# Mutating a minibinder against a UPF0301 protein

## The starting design

The starting design was a helical minibinder of 67 residues, set against the UPF0301 protein UZ09_BCD002001449 from Bacteroidota. Nothing was measured: all structures and effects on binding were computed predictions.

Target sequence, possibly one domain of the protein: MEVKAGKILVSEPFMLDPNFKRSVVLICEKNEDGTTGLILNRPLDVSLNELLPDFPDTKAGVFMGGPVAVDSLHFLHNVGDLLDDSIEVSKGVFWGGDFEKLRFLMENGLINDHNVRFFIGYSGWEPGQLEGEMNEASWLVDDMDANYLFRVKPFVLWQTVLHNKGDIYTVIAQMPDSDSLN

Starting binder sequence: GNYTMSEEMRAKIRREAARIFTPGELTRLIEVLEREVAAIGDPDDDEAVRLEILIELITQVYREKTQ

Here is the predicted structure of the unmutated complex.
Amino acid sequence: MEVKAGKILVSEPFMLDPNFKRSVVLICEKNEDGTTGLILNRPLDVSLNELLPDFPDTKAGVFMGGPVAVDSLHFLHNVGDLLDDSIEVSKGVFWGGDFEKLRFLMENGLINDHNVRFFIGYSGWEPGQLEGEMNEASWLVDDMDANYLFRVKPFVLWQTVLHNKGDIYTVIAQMPDSDSLN
Amino acid sequence: GNYTMSEEMRAKIRREAARIFTPGELTRLIEVLEREVAAIGDPDDDEAVRLEILIELITQVYREKTQ
Repeated sequence: MEVKAGKILVSEPFMLDPNFKRSVVLICEKNEDGTTGLILNRPLDVSLNELLPDFPDTKAGVFMGGPVAVDSLHFLHNVGDLLDDSIEVSKGVFWGGDFEKLRFLMENGLINDHNVRFFIGYSGWEPGQLEGEMNEASWLVDDMDANYLFRVKPFVLWQTVLHNKGDIYTVIAQMPDSDSLN
Repeated sequence: GNYTMSEEMRAKIRREAARIFTPGELTRLIEVLEREVAAIGDPDDDEAVRLEILIELITQVYREKTQ
């Protein structure tokens, strides 16, 4: 399966990097300058309003997108028809767009907390780096499904994706996390 | 319903919408709002009244941008 924008990276079960252990990463952009992704299943215990006090009140989740540029804010959403300047990275999943347009839509109740997810920082790979990690079997590649972002709970996302992939991955999805073993 | 929107708020919404949205986005927004109103069904519902006001304002902005 080709690694490109709109695919997800699923970390191998024994990944040691704490940022990516049992993570699912959406590839938002992949080009000659490298690869940018957002970790879908790392919620932060902070509300958007704590970071942006002037933003309309929202229960939309804030997640760690990755360890790079942790002072940057990103968003994924399903309202690309209303945000022409966003990028459809996979079917029904849009990345970015004009933040003032997003604020207007939320402020006036034209979209709700379930249409958008916010991310602090991003996951970055320099040219060749992701290919090297793929060669070391650090990541499995699969198709994105909008439900992974908008319906599946973050704490079961890694297992859900592996289960949907089928075969041996169903068995891997049932393996206990070393941190949760008693 | 009991919902009302001040002229100050109406002017603010028109001004902001005119500044930030394209005509294509405005038409799609109107379509979304019309579906939401239809889903509510009750024209006296406060949310239905609010959405009808928004449709009116967004339509005015669309007309101004496409004259």

The binder's first helix laid I13, E16, A17 and I20 against target F104, while K12 and R19 formed salt bridges with target E107 and E100, respectively. F21, in the following loop, touched target K101, F104 and L105. On the second helix, E25 and R28 paired with target K101 and D84, and L29 and L33 met target L110. From the third helix, R50 hydrogen-bonded to the backbone of target N108.

## Round 1: R19N

Binding after R19N was predicted to be weaker. The arginine on the first helix had formed a salt bridge with target E100, whereas the shorter, neutral asparagine found no lasting contact. Losing that charge pair probably explained the drop.

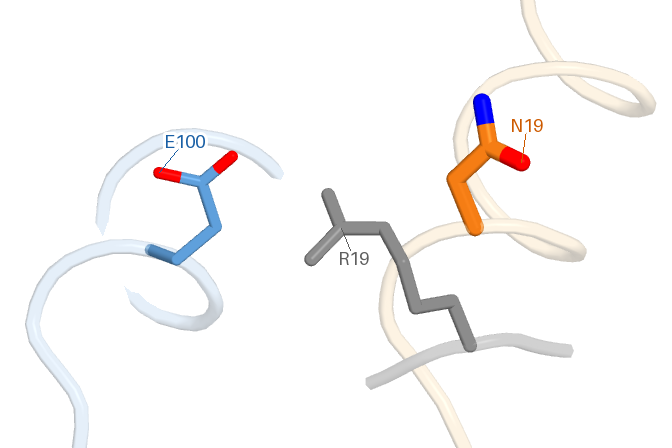
R19N is shown with the old side chain in gray, the new one in orange and target E100 in blue. Here and below, any dashes link polar atoms that lie close in one sampled model; the text goes by what most predictions agree on, which may be fewer bonds.

## Round 2: R50S

As a result of R50S, predicted affinity fell sharply. Arginine had reached from the third helix to the backbone of target N108. Serine was probably too short to do so, although the variant could not be placed reliably on the target.

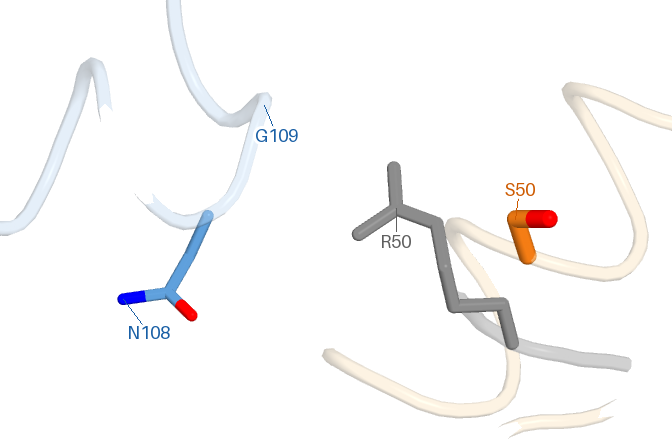
R50S is shown with target N108 and G109.

## Round 3: E36K

The E36K variant was predicted to bind better than the starting design. Glutamate on the second helix had made no stable contact, but lysine rested against target L110. Its longer hydrocarbon stem plausibly suited the leucine. E36K was carried forward.

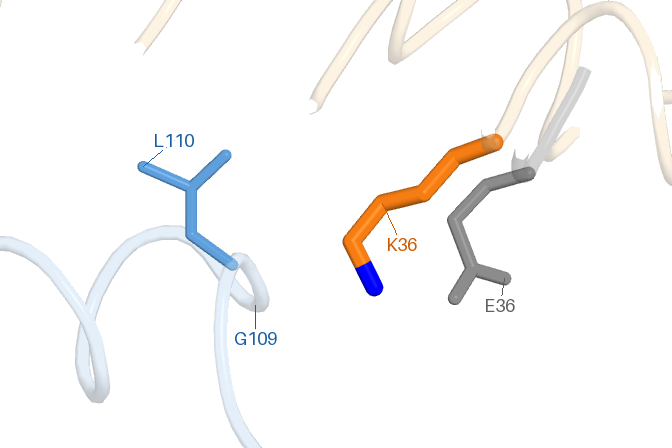
E36K is shown with target G109 and L110.

## Round 4: I20E

For I20E, computed affinity went steeply down. Isoleucine on the first helix had lain against target E100, K101 and F104; the variant's placement was uncertain. Glutamate likely brought charge to a nonpolar contact and may have repelled target E100.

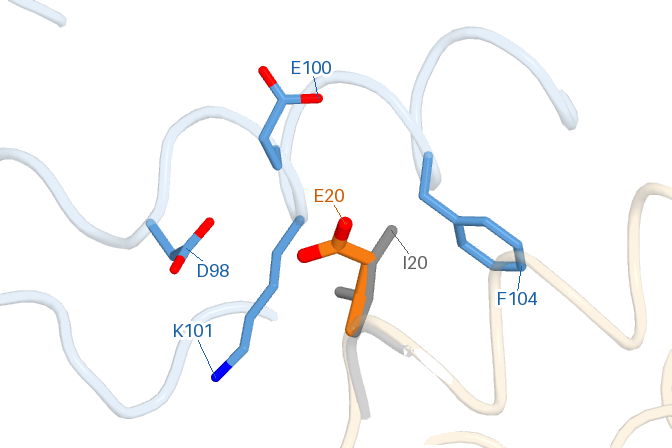
I20E is shown with target D98, E100, K101 and F104.

## Round 5: I13Q

Making I13Q was expected to compromise binding severely. This first-helix position traded packing against target F104 for a hydrogen bond to target N108. Binder K12 lost its salt bridge and E16 its packing, while binder F21 and L54 gained contacts with target L105 and N108, respectively. The gains apparently could not replace nonpolar cover on the aromatic ring.

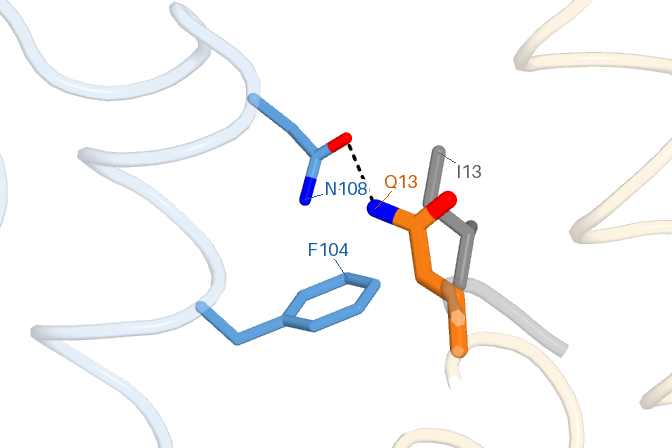
I13Q is shown with target F104 and N108.

## Round 6: R50N

With R50N introduced, modelled binding weakened greatly. The hydrogen bond to the backbone of target N108 disappeared, and asparagine held no other contact. It can donate hydrogen bonds, but presumably lacked the reach or charge of arginine.

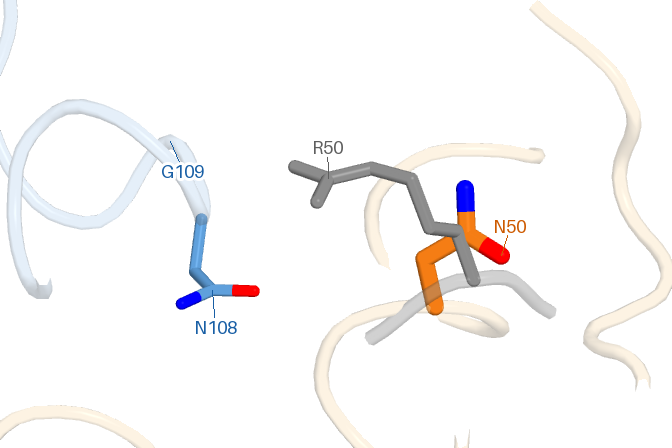
R50N is shown with target N108 and G109.

## Round 7: R50A

Binding after R50A was predicted to be far weaker. Alanine's methyl group could not replace the hydrogen bond to target N108, a likely cause of the loss, though no dependable bound arrangement emerged.

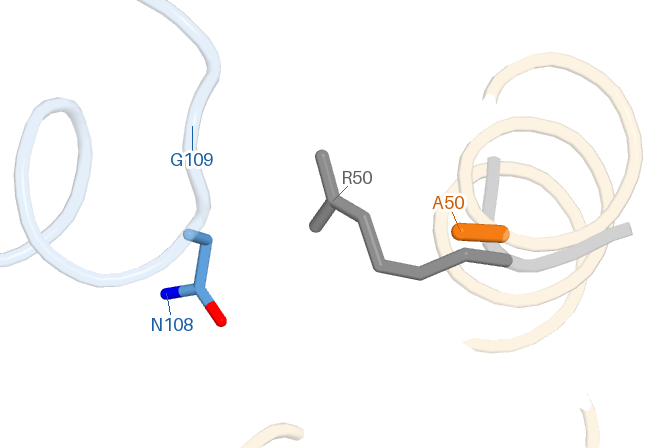
R50A is shown with target N108 and G109.

## Round 8: E16A

As a result of E16A, computed affinity decreased sharply. Glutamate on the first helix had touched target F104 while lying near the like charge of target E107. Alanine still touched the ring and removed that possible repulsion, so the contacts did not explain the result.

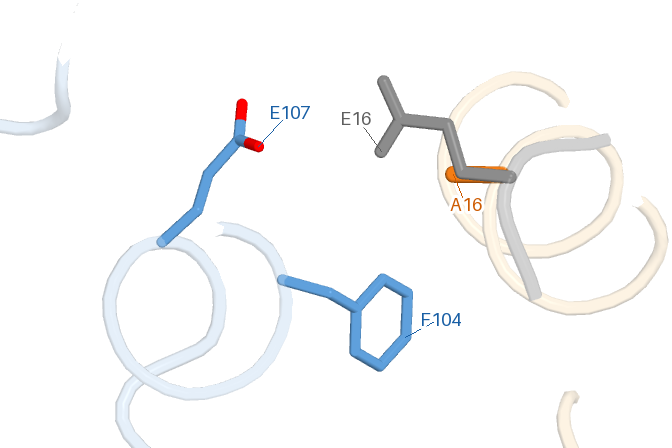
E16A is shown with target F104 and E107.

## Round 9: L29R

The L29R variant was a much poorer predicted binder than the best design so far. In that design, the second-helix leucine only grazed target L82, F104, L105 and L110. The variant's position was unresolved, but a long, charged side chain probably fitted badly among these hydrophobic residues.

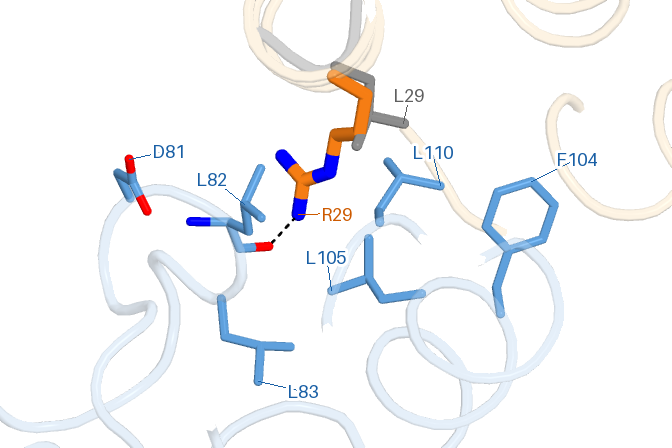
L29R is shown with target residues including L82, F104, L105 and L110.

## Round 10: A17L

For A17L, predicted affinity was down by a wide margin. Both side chains met target F104 from the first helix, so the contacts alone offered no explanation. Leucine may have been too bulky for such a close approach.

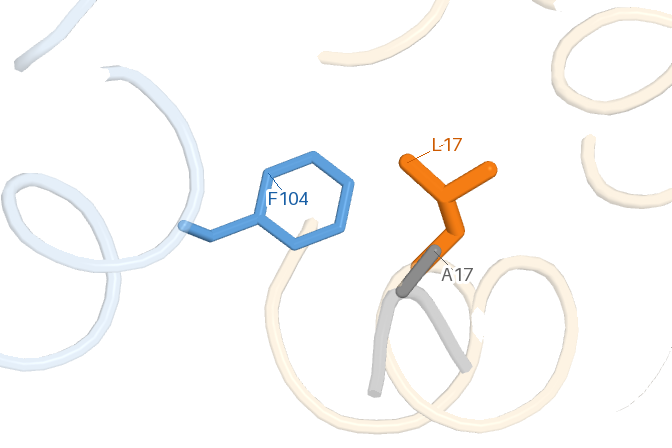
A17L is shown with target F104.

## Round 11: R50S

Making R50S, now alongside K36, was expected to impair binding badly. Serine lost the hydrogen bond to target N108 and found no regular partner. Binder L29 and L54 gained packing against target L110 and N108, respectively, which apparently did not compensate.

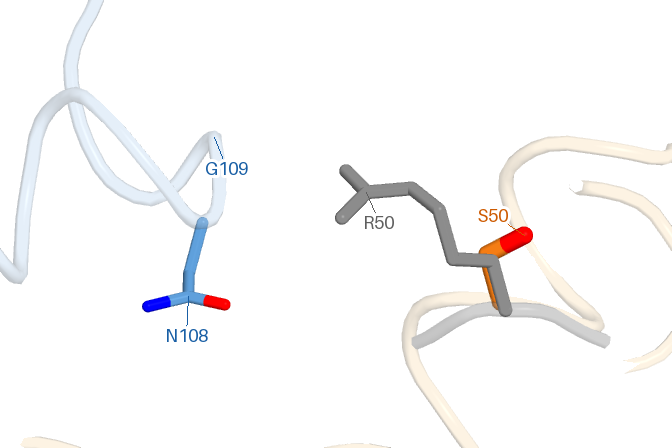
R50S is shown with target N108 and G109.

## Round 12: F21A

Once F21A was introduced, modelled binding became much weaker. The ring in the binder's loop had rested on target K101 and F104. The variant had no trustworthy placement, but trimming the ring to a methyl group probably removed important hydrophobic packing.

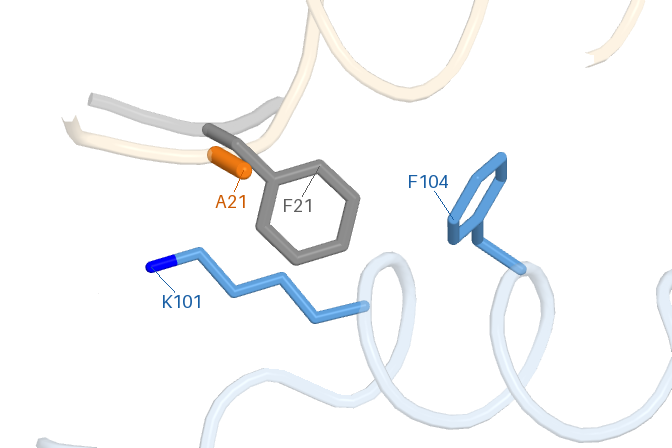
F21A is shown with target K101 and F104.

## Round 13: I20L

Binding after I20L was predicted to be stronger. Leucine kept isoleucine's contacts with target E100, K101 and F104. Meanwhile, binder E25 gained packing against target D84, and binder L29 against target L82 and L110. Moving the side chain's branch point may have let the second helix settle closer. I20L was kept alongside E36K.

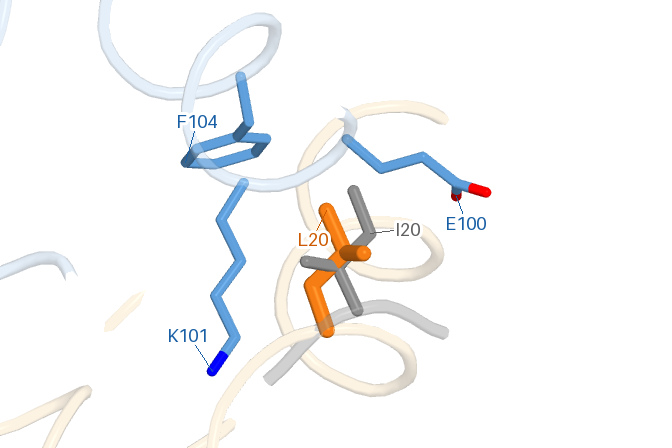
I20L is shown with target E100, K101 and F104.

## Round 14: V32R

As a result of V32R, predicted affinity increased. Arginine on the second helix preserved valine's contact with target L82 and added a salt bridge to target D81, the likely source of the gain. Packing shifted elsewhere too: binder I13, F21 and E25 gained contacts, while K36 and L54 stopped packing against target L110 and N108, respectively. V32R was carried forward.

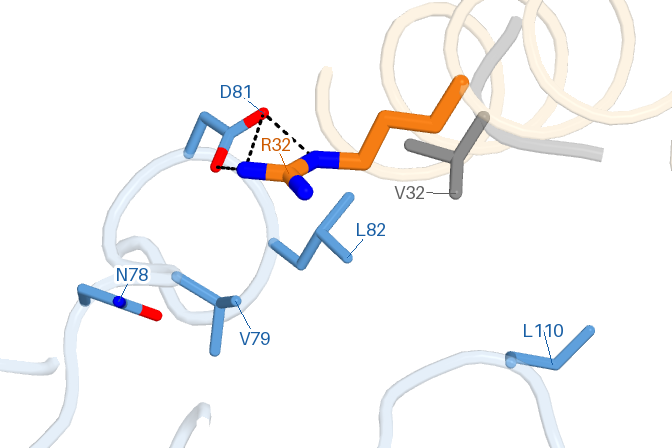
V32R is shown with target residues including D81, L82 and L110.

## Round 15: L20S

The L20S variant was predicted to bind less well than the best design so far. Leucine had covered target E100, K101 and F104, whereas serine merely brushed K101. Binder I13 also lost contact with target N108, and binder K36 lost a hydrogen bond to the backbone of target L110. A small polar residue probably left the site underfilled.

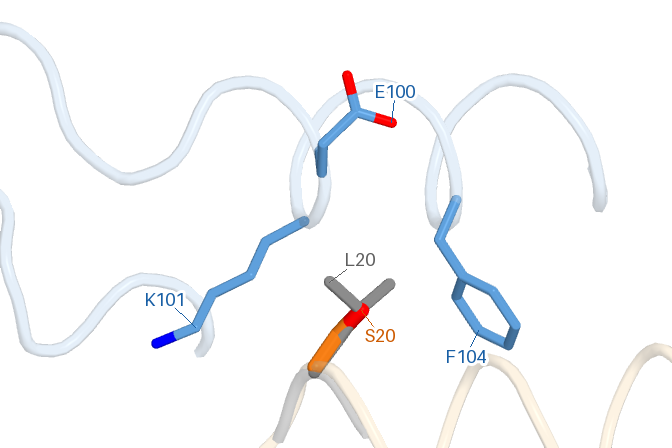
L20S is shown with target E100, K101 and F104.

## Round 16: K12R

For K12R, computed affinity was essentially flat. Either residue formed a salt bridge from the first helix to target E107, suggesting that the charge mattered more than its carrier. K12 stayed.

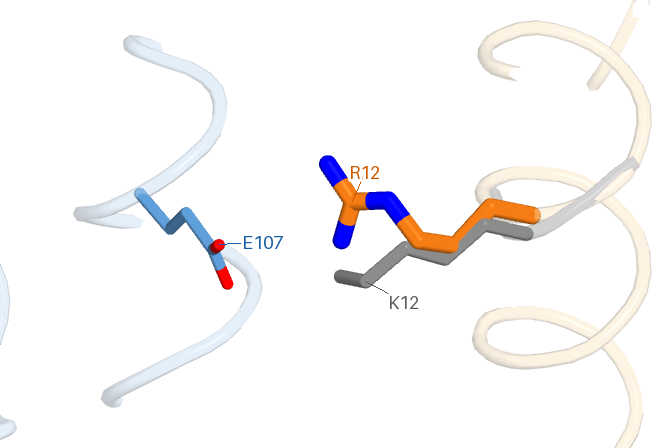
K12R is shown with target E107.

## Round 17: E16R

Making E16R was expected to leave binding about the same. Arginine kept the contact with target F104 and formed a salt bridge with target E107, but binder K12 lost its own bridge to that residue. One pairing seemingly replaced the other, and E16 stayed.

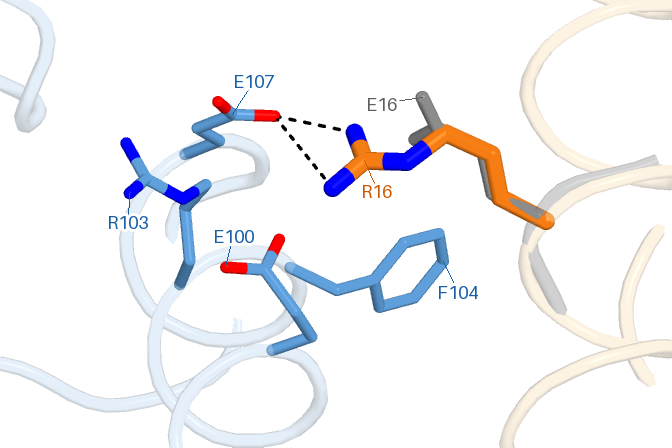
E16R is shown with target E100, R103, F104 and E107.

## Round 18: F21V

With F21V introduced, predicted binding weakened. Valine in the loop still touched target F104 but no longer reached K101 or L105. Binder L20 and L29 also lost packing, and K36 its hydrogen bond to the target backbone. Hydrophobic character without the ring's size appeared insufficient.

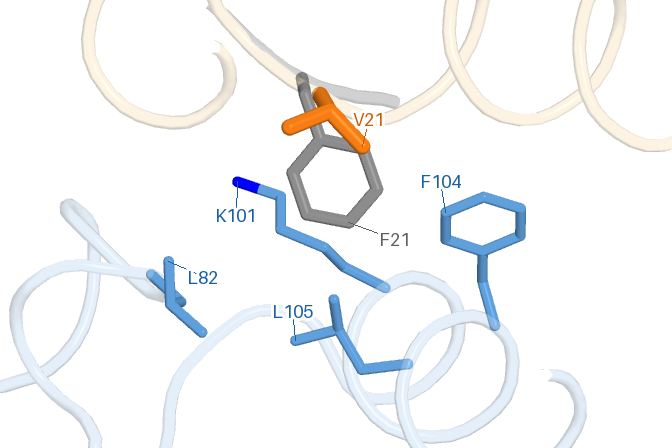
F21V is shown with target L82, K101, F104 and L105.

## The final design

The best design overall came from round 14 and combined E36K, I20L and V32R. It was predicted to bind far better than the start, and its interface was modelled with confidence.

Final binder sequence: GNYTMSEEMRAKIRREAARLFTPGELTRLIERLERKVAAIGDPDDDEAVRLEILIELITQVYREKTQ

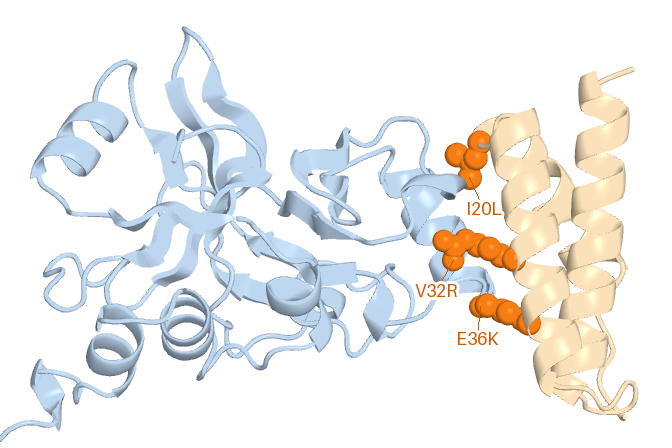
The final complex is shown with the target in pale blue, the binder in pale orange and the side chains that differ from the start as orange spheres.

## What this target wants from a binder

The predictions favored closely fitted nonpolar side chains around target F104: isoleucine at binder position 13, a small alanine at 17, leucine at 20 and a large aromatic ring at 21. Leucine at binder position 29 suited the adjoining patch of target L82, L105 and L110.

Around that center, they favored long, positively charged binder residues: arginine at 50 for the backbone of target N108, arginine at 32 for target D81, and lysine at 36 for target L110. Lysine and arginine served equally at 12. Position 16 accepted glutamate or arginine but not alanine, suggesting a need for length more than a particular charge. Arginine was preferred to asparagine at 19, although its salt bridge was absent from the final interface.

The predictions argued against polar or charged residues at binder positions 13, 20 and 29, added bulk at 17, and shorter side chains at 16, 21 and 50.